# Designing a minibinder for an Enterococcus helix-turn-helix protein

The target is a helix-turn-helix domain-containing protein from Enterococcus.

Target sequence: MNQSNVSIKELADELEVSKTAIRKHVNQLPEEFVVVDTGKRLELPPETAQYIRDKVITNRMKVTSNATGRILGEVSINLPEKQFPTDETISFLMEQIETKDKQLETKDTIIKELTASLRDQQRLSTLQLEKQERLLLENEQLKSKKPWWKLWK

Starting binder sequence: SDEVEAFKRQDLADADQYQQIAEQLMEEDDDRSAAGDDANSDDNDYEFYKIQQGLKEIRRMARGPIKSLGEPVAILRLWVDVLRRLLRLA

Here is the predicted structure of the unmutated complex.
């Protein structure tokens, strides 16, 4: 069956699971499966989507086959706490970005200085080669000229 | 040297910390989608994927040997990209 690429939302709706569940499967894909990155959107090829469907179905059957409905309520009660205050998270991220940007500026300055030094060294090497060639040619010309004292007569 | 290993361990510990932040933001995005308020849901999926790829690459570089003088700059650029994407989602 030839299927077009699907989005994470389409796959989540199809399988009746959260988008985060699909995101986790995408992040754990083996290397042989491809995710299409168009630069703005994420698309899942049919083979990749089928692998994720199979994993979701297998996990669902695993939960059902445990047949421990007595435990399912306990798992639902243990939901992750949402206690990261948004303002604190934003402030933390902005501070970290500022720190990393300062480190980048320092390293960029060092790279610019090293690049300029390399260019200067290359230019000096080129000038030394040109000087060597001119001295060689001048020496060849001096060998072919008669000394001034031979013109004496 | 011990300082290089300490920097690598810090990058790995930081990657784990930001992985936890990304997971919390993913759960918050699910809650918004369930409420039907998220018109930009596909854009968030792309951002989350890029964050995970960035953290994966940071971990890979931190576990391996330093191959060139450009790797510290490459790691820092990866960190800034990951952090800016997290900030957009926060």
């Amino acid at each position: 069956m030839n299927q077009s690429n699907v989005s994470i939302k389409e796959l989540a709706d199809e399988l009746e699971v959260s988008k985060t569940a699909i995101r986790k499967h995408v992040n754990q894909l083996p290397e042989e499966f491809v995710v299409v990155d168009t630069g703005k959107r994420l698309e899942l090829p049919p083979e990749t989507a089928q692998y994720i469907r199979d994993k979701v179905i297998t996990n669902r059957m695993k939960v059902t086959s445990n047949a421990t409905g007595r435990i399912l309520g306990e798992v639902s009660i243990n939901l992750p706490e949402k206690q990261f205050p948004t303002d604190e998270t934003i402030s933390f991220l902005m501070e970290q970005i500022e720190t990393k940007d300062k480190q980048l500026e320092t390293k960029d300055t060092i790279i610019k200085e090293l690049t300029a030094s390399l260019r200067d060294q290359q230019r000096l090497s080129t000038l030394q080669l040109e000087k060597q060639e001119r001295l060689l040619l001048e020496n060849e010309q001096l060998k072919s000229k008669k000394p001034w004292w031979k013109l004496w007569k | 040297s011990d300082e290089v290993e300490a920097f690598k361990r810090q990058d790995l510990a930081d990657a784990d910390q930001y992985q936890q932040i990304a997971e919390q933001l993913m759960e918050e995005d699910d809650d918004r989608s369930a409420a039907g308020d998220d018109a930009n849901s596909d854009d968030n999926d792309y951002e989350f994927y890029k964050i995970q790829q960035g953290l994966k690459e940071i971990r890979r570089m931190a576990r391996g040997p330093i191959k060139s003088l450009g790797e510290p700059v490459a790691i820092l650029r990866l960190w800034v990209d990951v952090l800016r994407r997290l900030l957009r989602l926060a």

Every structure and binding outcome described here comes from computational prediction; none has been measured.

## 1. W79->E

The starting design is the first baseline. In its third helix, W79 lies against the target's K100, and the change W79->E replaces this large aromatic side chain with an acid.

The mutant is predicted to strengthen binding and becomes the baseline. E79 still touches K100 and now forms a salt bridge with it. Pairing with the lysine's charge probably outweighs the losses elsewhere: binder Y18 leaves target L93, and binder Q24 loses its hydrogen bond to the backbone of target F84.

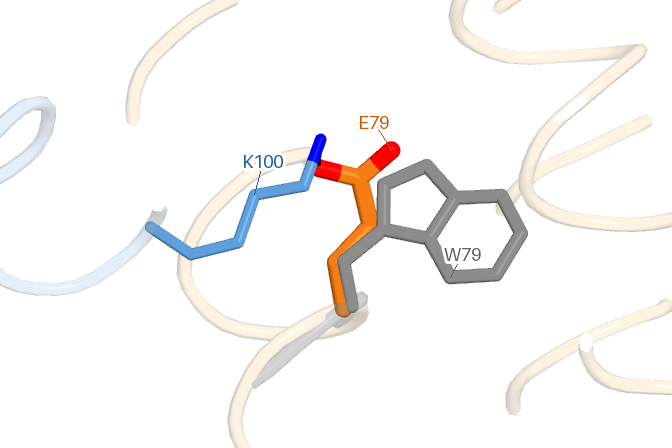
W79->E beside target K100, with the old side chain in gray, the new one in orange and the target residue in blue. Throughout, dashed lines are the polar contacts of just the one model drawn; the text follows the consensus of the predictions, so the two can differ.

## 2. E27->L and E28->R

Two neighboring glutamates in helix 1 change together. E27 only grazes target T20, and E28 has no consistent partner.

The pair is expected to enhance affinity, and both changes are carried forward. L27 still only grazes T20 and R28 finds no lasting contact in this model, so direct contacts do not explain the gain. Removing negative charge from a very acidic stretch may steady the binder's helix, but neither change can be credited alone.

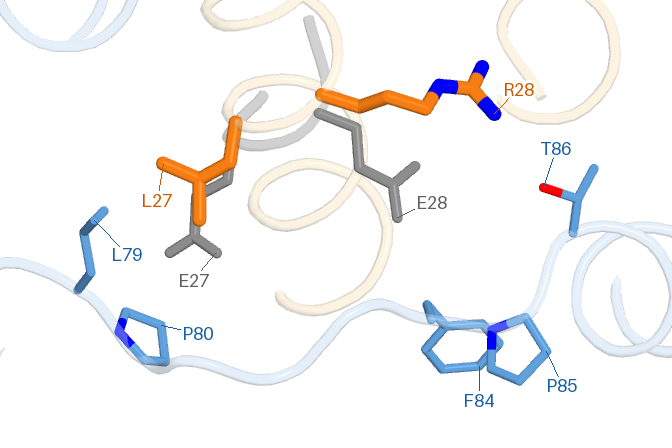
E27->L and E28->R, shown with target L79, P80, F84, P85 and T86.

## 3. V73->L

Binder V73, in helix 3, rests against target L104 and K107. Leucine makes this hydrophobic side chain longer.

Predicted binding is about the same, and the baseline keeps valine. L73 reaches target I111 as well, but binder P72 loses target K107 and binder R77 loses its salt bridge to target D108. The gain and the losses may cancel.

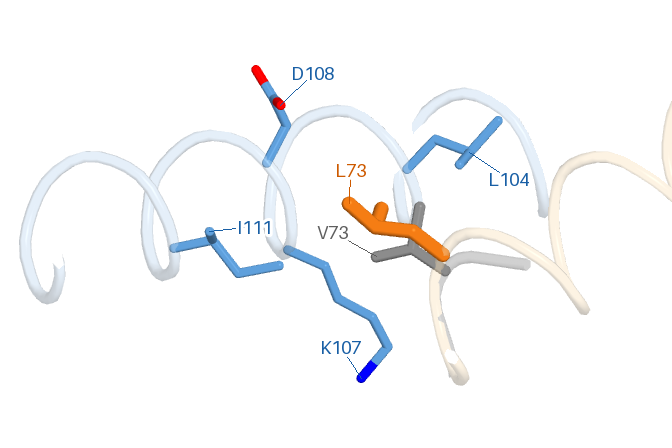
V73->L among target L104, K107, D108 and I111.

## 4. D42->L and L86->Y

In helix 2, D42 lies against target R41 and forms a salt bridge with it. In helix 3, L86 touches target L93. This mutant replaces the acid with leucine and the leucine with tyrosine.

It is predicted to destabilize the complex severely and is set aside. L42 loses R41 and merely brushes target K40, while Y86 still meets L93. Binder S41 also loses a hydrogen bond to target K19, and binder L87 leaves target I90. The broken charge pair is a plausible cause, although the bulk of tyrosine may contribute.

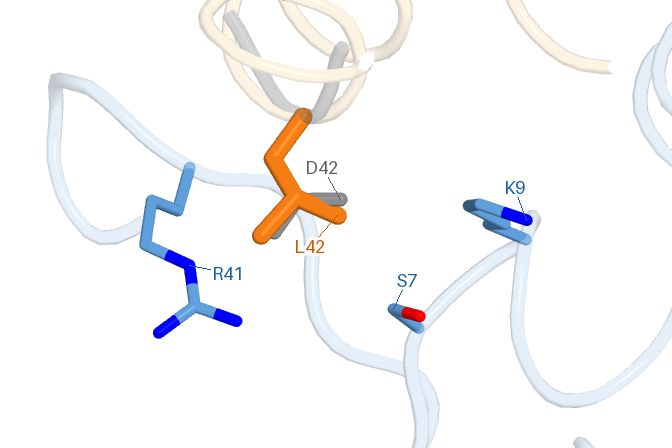
D42->L with target S7, K9 and R41.

## 5. P72->M and L83->I

Both changes fall in helix 3, where P72 touches target K107 and L83 sits against target Q96 and I97.

The combination is predicted to be tolerated, with no clear gain, so the baseline stands. M72 keeps K107, and I83 adds target L93. Elsewhere, new contacts include a salt bridge from binder D11 to target K100, while losses include the bridge from binder R84 to target D101. The interface seems to trade contacts of similar worth.

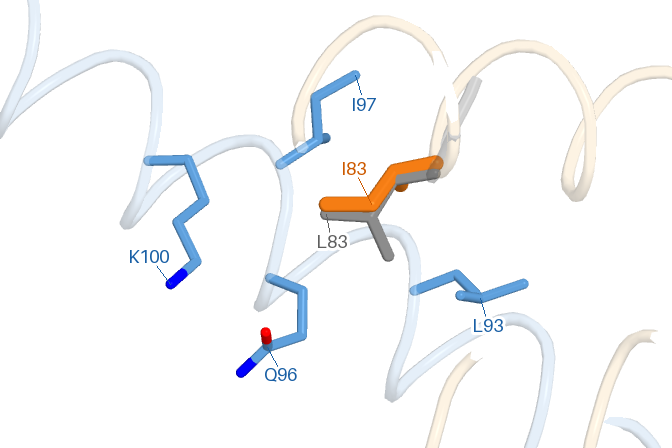
L83->I beside target L93, Q96, I97 and K100.

## 6. S41->A and P72->M

S41, in helix 2, hydrogen bonds to target K19 through both its backbone and its side chain. It becomes alanine, while P72, against target K107, again becomes methionine.

Affinity is expected to stay level, and neither change is kept. A41 retains the backbone bond and M72 retains K107. Binder L69 gains target K107 and I110, while binder L76 loses target K100. The serine hydroxyl appears dispensable, at least in this pairing.

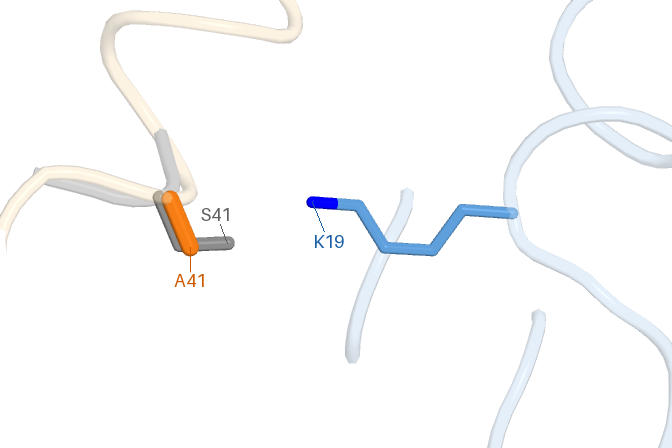
S41->A next to target K19.

## 7. D42->E and L69->Y

Here D42, the salt-bridge partner of target R41, is lengthened to glutamate. The binder's loop residue L69, in faint contact with target I111 and L114, becomes tyrosine.

This mutant is expected to be neither a stronger nor a weaker binder, and the baseline is unchanged. E42 preserves both the contact and the salt bridge with R41, while Y69 has no regular partner. Comparison with mutant 4 suggests that charge matters more than length at position 42, though each mutant carries a second change.

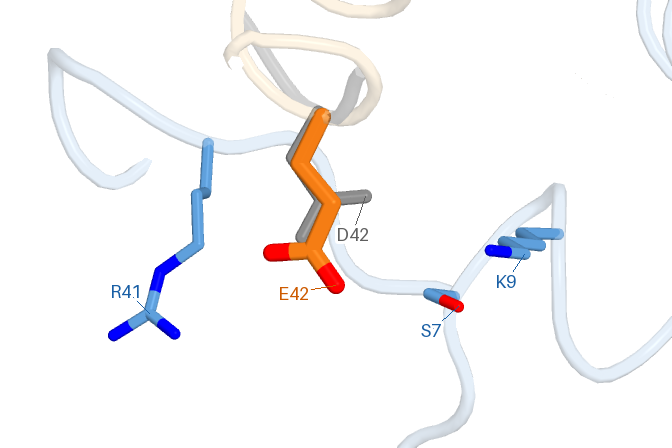
D42->E with target S7, K9 and R41.

## 8. L27->F

The leucine introduced in mutant 2 makes only glancing contact with target T20. Phenylalanine puts an aromatic ring at this helix 1 position.

The modelled complex is about as stable as before, so leucine stays. F27 settles against target K82 and F84. These lie in a loop, whose possible flexibility may limit the value of the added contact.

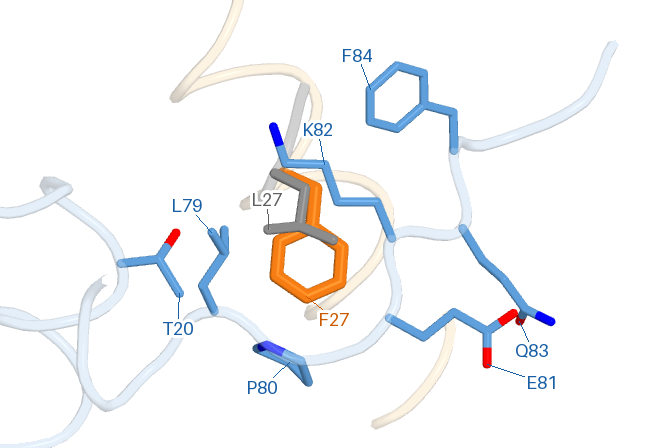
L27->F with target T20 and the stretch from L79 to F84.

## 9. Y49->Q

Y49 projects from helix 2 onto a hydrophobic patch made of target V26, V35 and L42. Glutamine is smaller and has a polar amide in place of the ring.

The change is predicted to weaken binding and is dropped. Of that patch, Q49 reaches only L42. Binder Y46 also loses its hydrogen bond to target D37, although binder S33 gains one to target K9. The broad ring probably covers this nonpolar surface in a way that glutamine cannot.

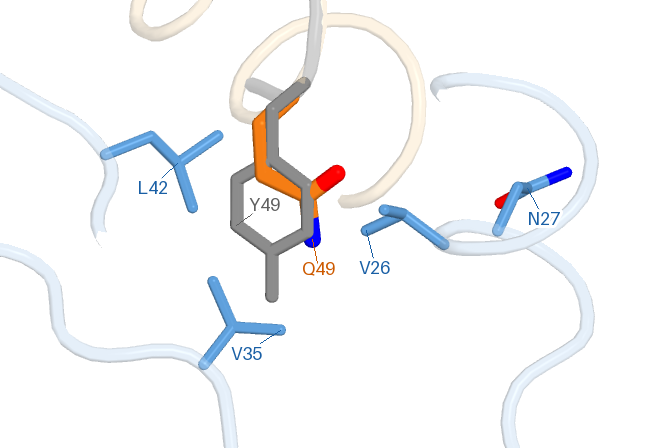
Y49->Q facing target V26, N27, V35 and L42.

## 10. Q17->R

In helix 1, Q17 lies against the ring of target F92. Arginine brings extra length and a positive charge.

No appreciable shift in affinity is predicted, and glutamine remains. R17 still contacts F92, while binder L87 loses target I90. Either side chain can probably lay its carbon stem against the ring, which would make the tip less important.

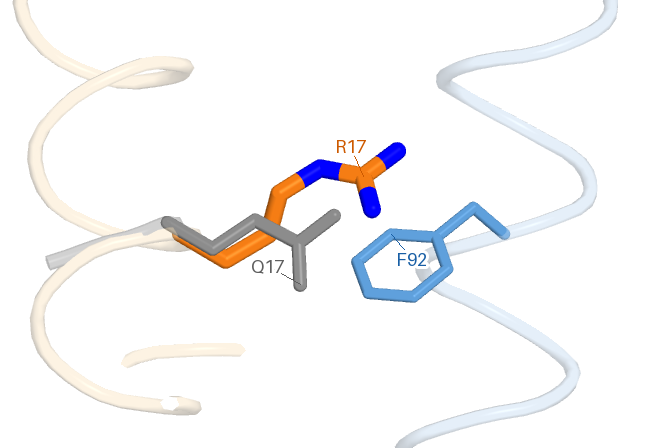
Q17->R against target F92.

## 11. Y46->W

Y46, in helix 2, lies along the target loop residues D37, G39, K40 and R41, and hydrogen bonds to D37. Tryptophan offers a larger ring system without the hydroxyl.

The swap is predicted to be tolerated but brings no advantage, so tyrosine is retained. W46 contacts target D37 and L42. The hydrogen bond disappears, as does the salt bridge from binder K50 to D37. New hydrophobic contact with L42 may make up for these polar losses.

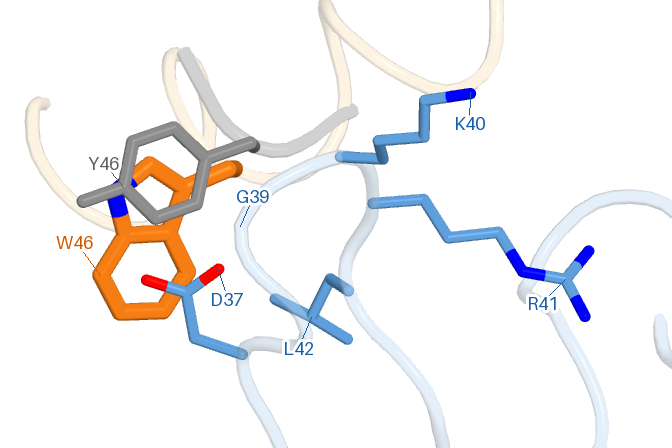
Y46->W along target D37, G39, K40, R41 and L42.

## 12. V80->F and L83->Y

Two aliphatic residues, about a turn apart in helix 3, become aromatic. V80 touches target K100, and L83 touches target Q96 and I97.

The mutant is expected to be a much weaker binder and is discarded. Yet both rings gain partners: F80 adds target L104, and Y83 adds target L93, hydrogen bonding to its backbone. Elsewhere, binder F7 meets target T106, K107 and I110, while binder D42, L76 and R77 lose their packing with target R41, K100 and L104, respectively. Such scattered effects suggest that the added bulk shifts how the binder sits, though either change or both could be responsible.

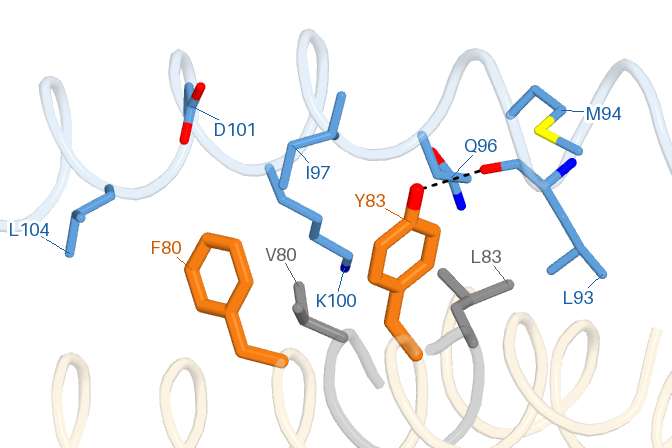
V80->F and L83->Y with target L93, M94, Q96, I97, K100, D101 and L104.

## 13. D43->E

D43, in helix 2, just skims target K40. Glutamate keeps the charge and extends the side chain by one carbon.

This change is predicted to stabilize the complex, and it joins the baseline. E43 still only skims K40. Binder S33 gains a hydrogen bond to target K9, and binder M26 loses its packing against target T20. These contacts offer no clear explanation; one possibility is that glutamate, which favors helices more than aspartate does, steadies helix 2.

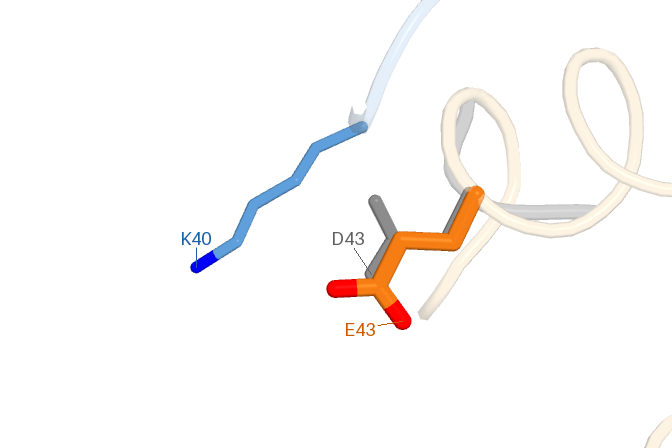
D43->E near target K40.

## 14. L25->W

Binder L25, in helix 1, rests on target P85. It is replaced by the much larger tryptophan.

Computed binding is essentially unchanged, so the baseline keeps leucine. W25 contacts target T89 and L93 instead of P85. Binder Y18, Q24 and L83 pick up contacts, while binder S33 loses its bond to target K9 and binder R84 leaves target I97. The ring seems to find room by exchanging one set of contacts for another.

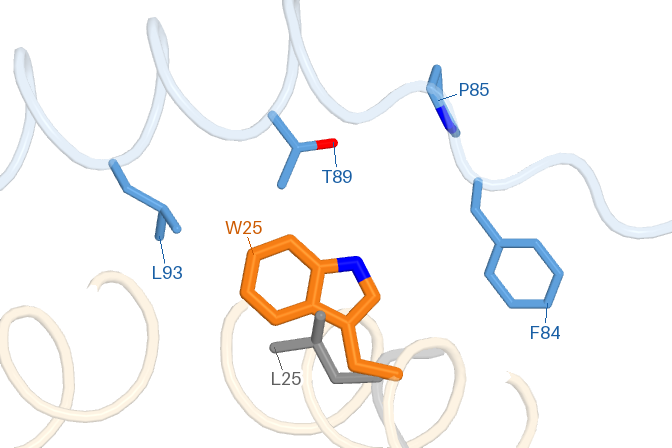
L25->W among target F84, P85, T89 and L93.

## 15. D11->P and A39->E

Neither D11, in helix 1, nor A39, in a binder loop, has a persistent target contact. They become proline and glutamate, respectively.

The pair is predicted to be neutral and is not adopted. Neither new residue engages the target, which may explain the result, although binder R84 loses target I97. Proline usually disrupts helices, so its apparent tolerance here should not be generalized.

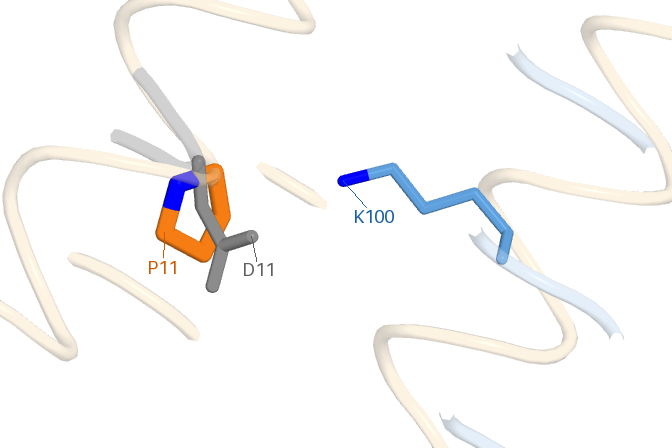
D11->P shown with target K100.

## 16. Q24->L

Q24, in helix 1, lightly brushes target Q83, F84 and P85. Leucine makes the position nonpolar.

Expected affinity hardly moves, and glutamine stays. L24 now sits against target F84, as does binder I21. As in mutant 8, extra hydrophobic contact with this target loop appears to be worth little.

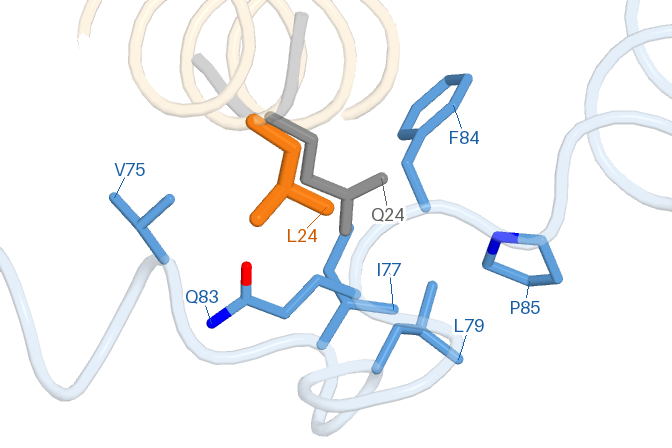
Q24->L with target V75, I77, L79, Q83, F84 and P85.

## 17. L87->V

Near the end of helix 3, L87 nestles among target I90, L93, M94 and I97. Valine shortens its reach.

The smaller residue is predicted to be tolerated without improving binding, and the baseline holds. V87 keeps only L93 and M94, and binder R84 loses target I97. However, binder A90 now meets target I90 and binder L83 meets target L93, so neighbors probably compensate.

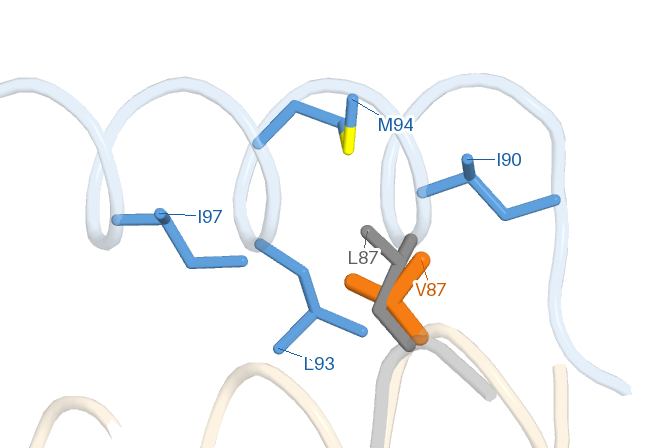
L87->V among target I90, L93, M94 and I97.

## 18. D38->E

D38, in the binder loop before helix 2, forms a salt bridge with target K9. Glutamate carries the same charge on a longer side chain.

The mutant is expected to bind about as well as the baseline and is not kept. E38 preserves the bridge and also lies against K9. The flexible lysine can probably accommodate either acid.

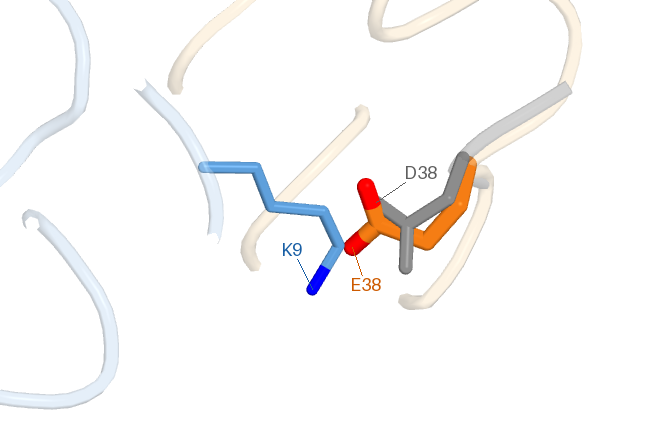
D38->E beside target K9.

## The best design and what the target favors

The best design is mutant 13, which carries W79->E, E27->L, E28->R and D43->E. It is expected to be a much stronger binder than the starting design, and its interface is predicted with confidence.

Final binder sequence: SDEVEAFKRQDLADADQYQQIAEQLMLRDDDRSAAGDDANSDENDYEFYKIQQGLKEIRRMARGPIKSLGEPVAILRLEVDVLRRLLRLA

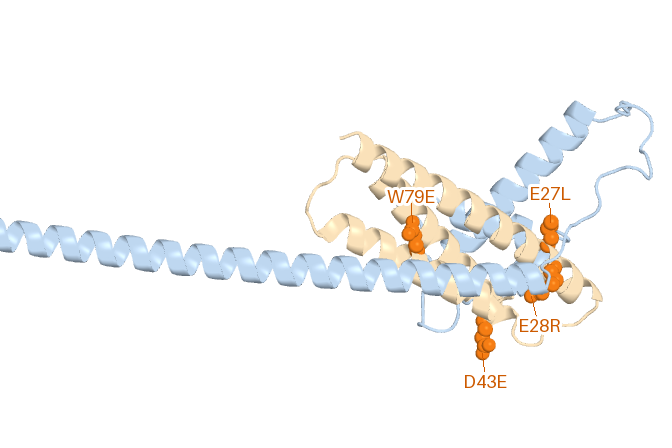
The whole final complex, with the target in pale blue, the binder in pale orange and the side chains that differ from the start as orange spheres.

The predictions favor acids facing the target's basic residues. Binder D29 and D45 pair with target K19 and R23, binder D30 with target R23, and binder D38 with target K9. Target K100 pairs with binder D14 and E79, and glutamate is preferred to tryptophan at 79. Glutamate is also favored over aspartate at binder position 43, as is the leucine and arginine pair over glutamates at 27 and 28, perhaps for indirect reasons. An acid is the cautious choice at binder position 42, although its bridge to target R41 is absent from the final model.

They also favor well-fitted nonpolar side chains. A ring at binder position 49 covers target V26 and L42, and either tyrosine or tryptophan serves at binder position 46. Binder Q17, Y18 and I21 gather around target F92. In helix 3, the aliphatic V73, L76, V80, L83, L86 and L87 follow the target helix from I90 to K107, flanked by salt bridges from binder R77 and R84 to target D108 and D101. Modest aliphatic swaps at binder positions 73, 83 and 87 are predicted to be tolerated.

The predictions argue against replacing the ring at binder position 49 with glutamine, placing aromatics at 80 and 83 together, and combining leucine at 42 with tyrosine at 86. Added contact alone often brings no predicted gain; matching the target's charges and preserving the fit between the helices appear to matter more.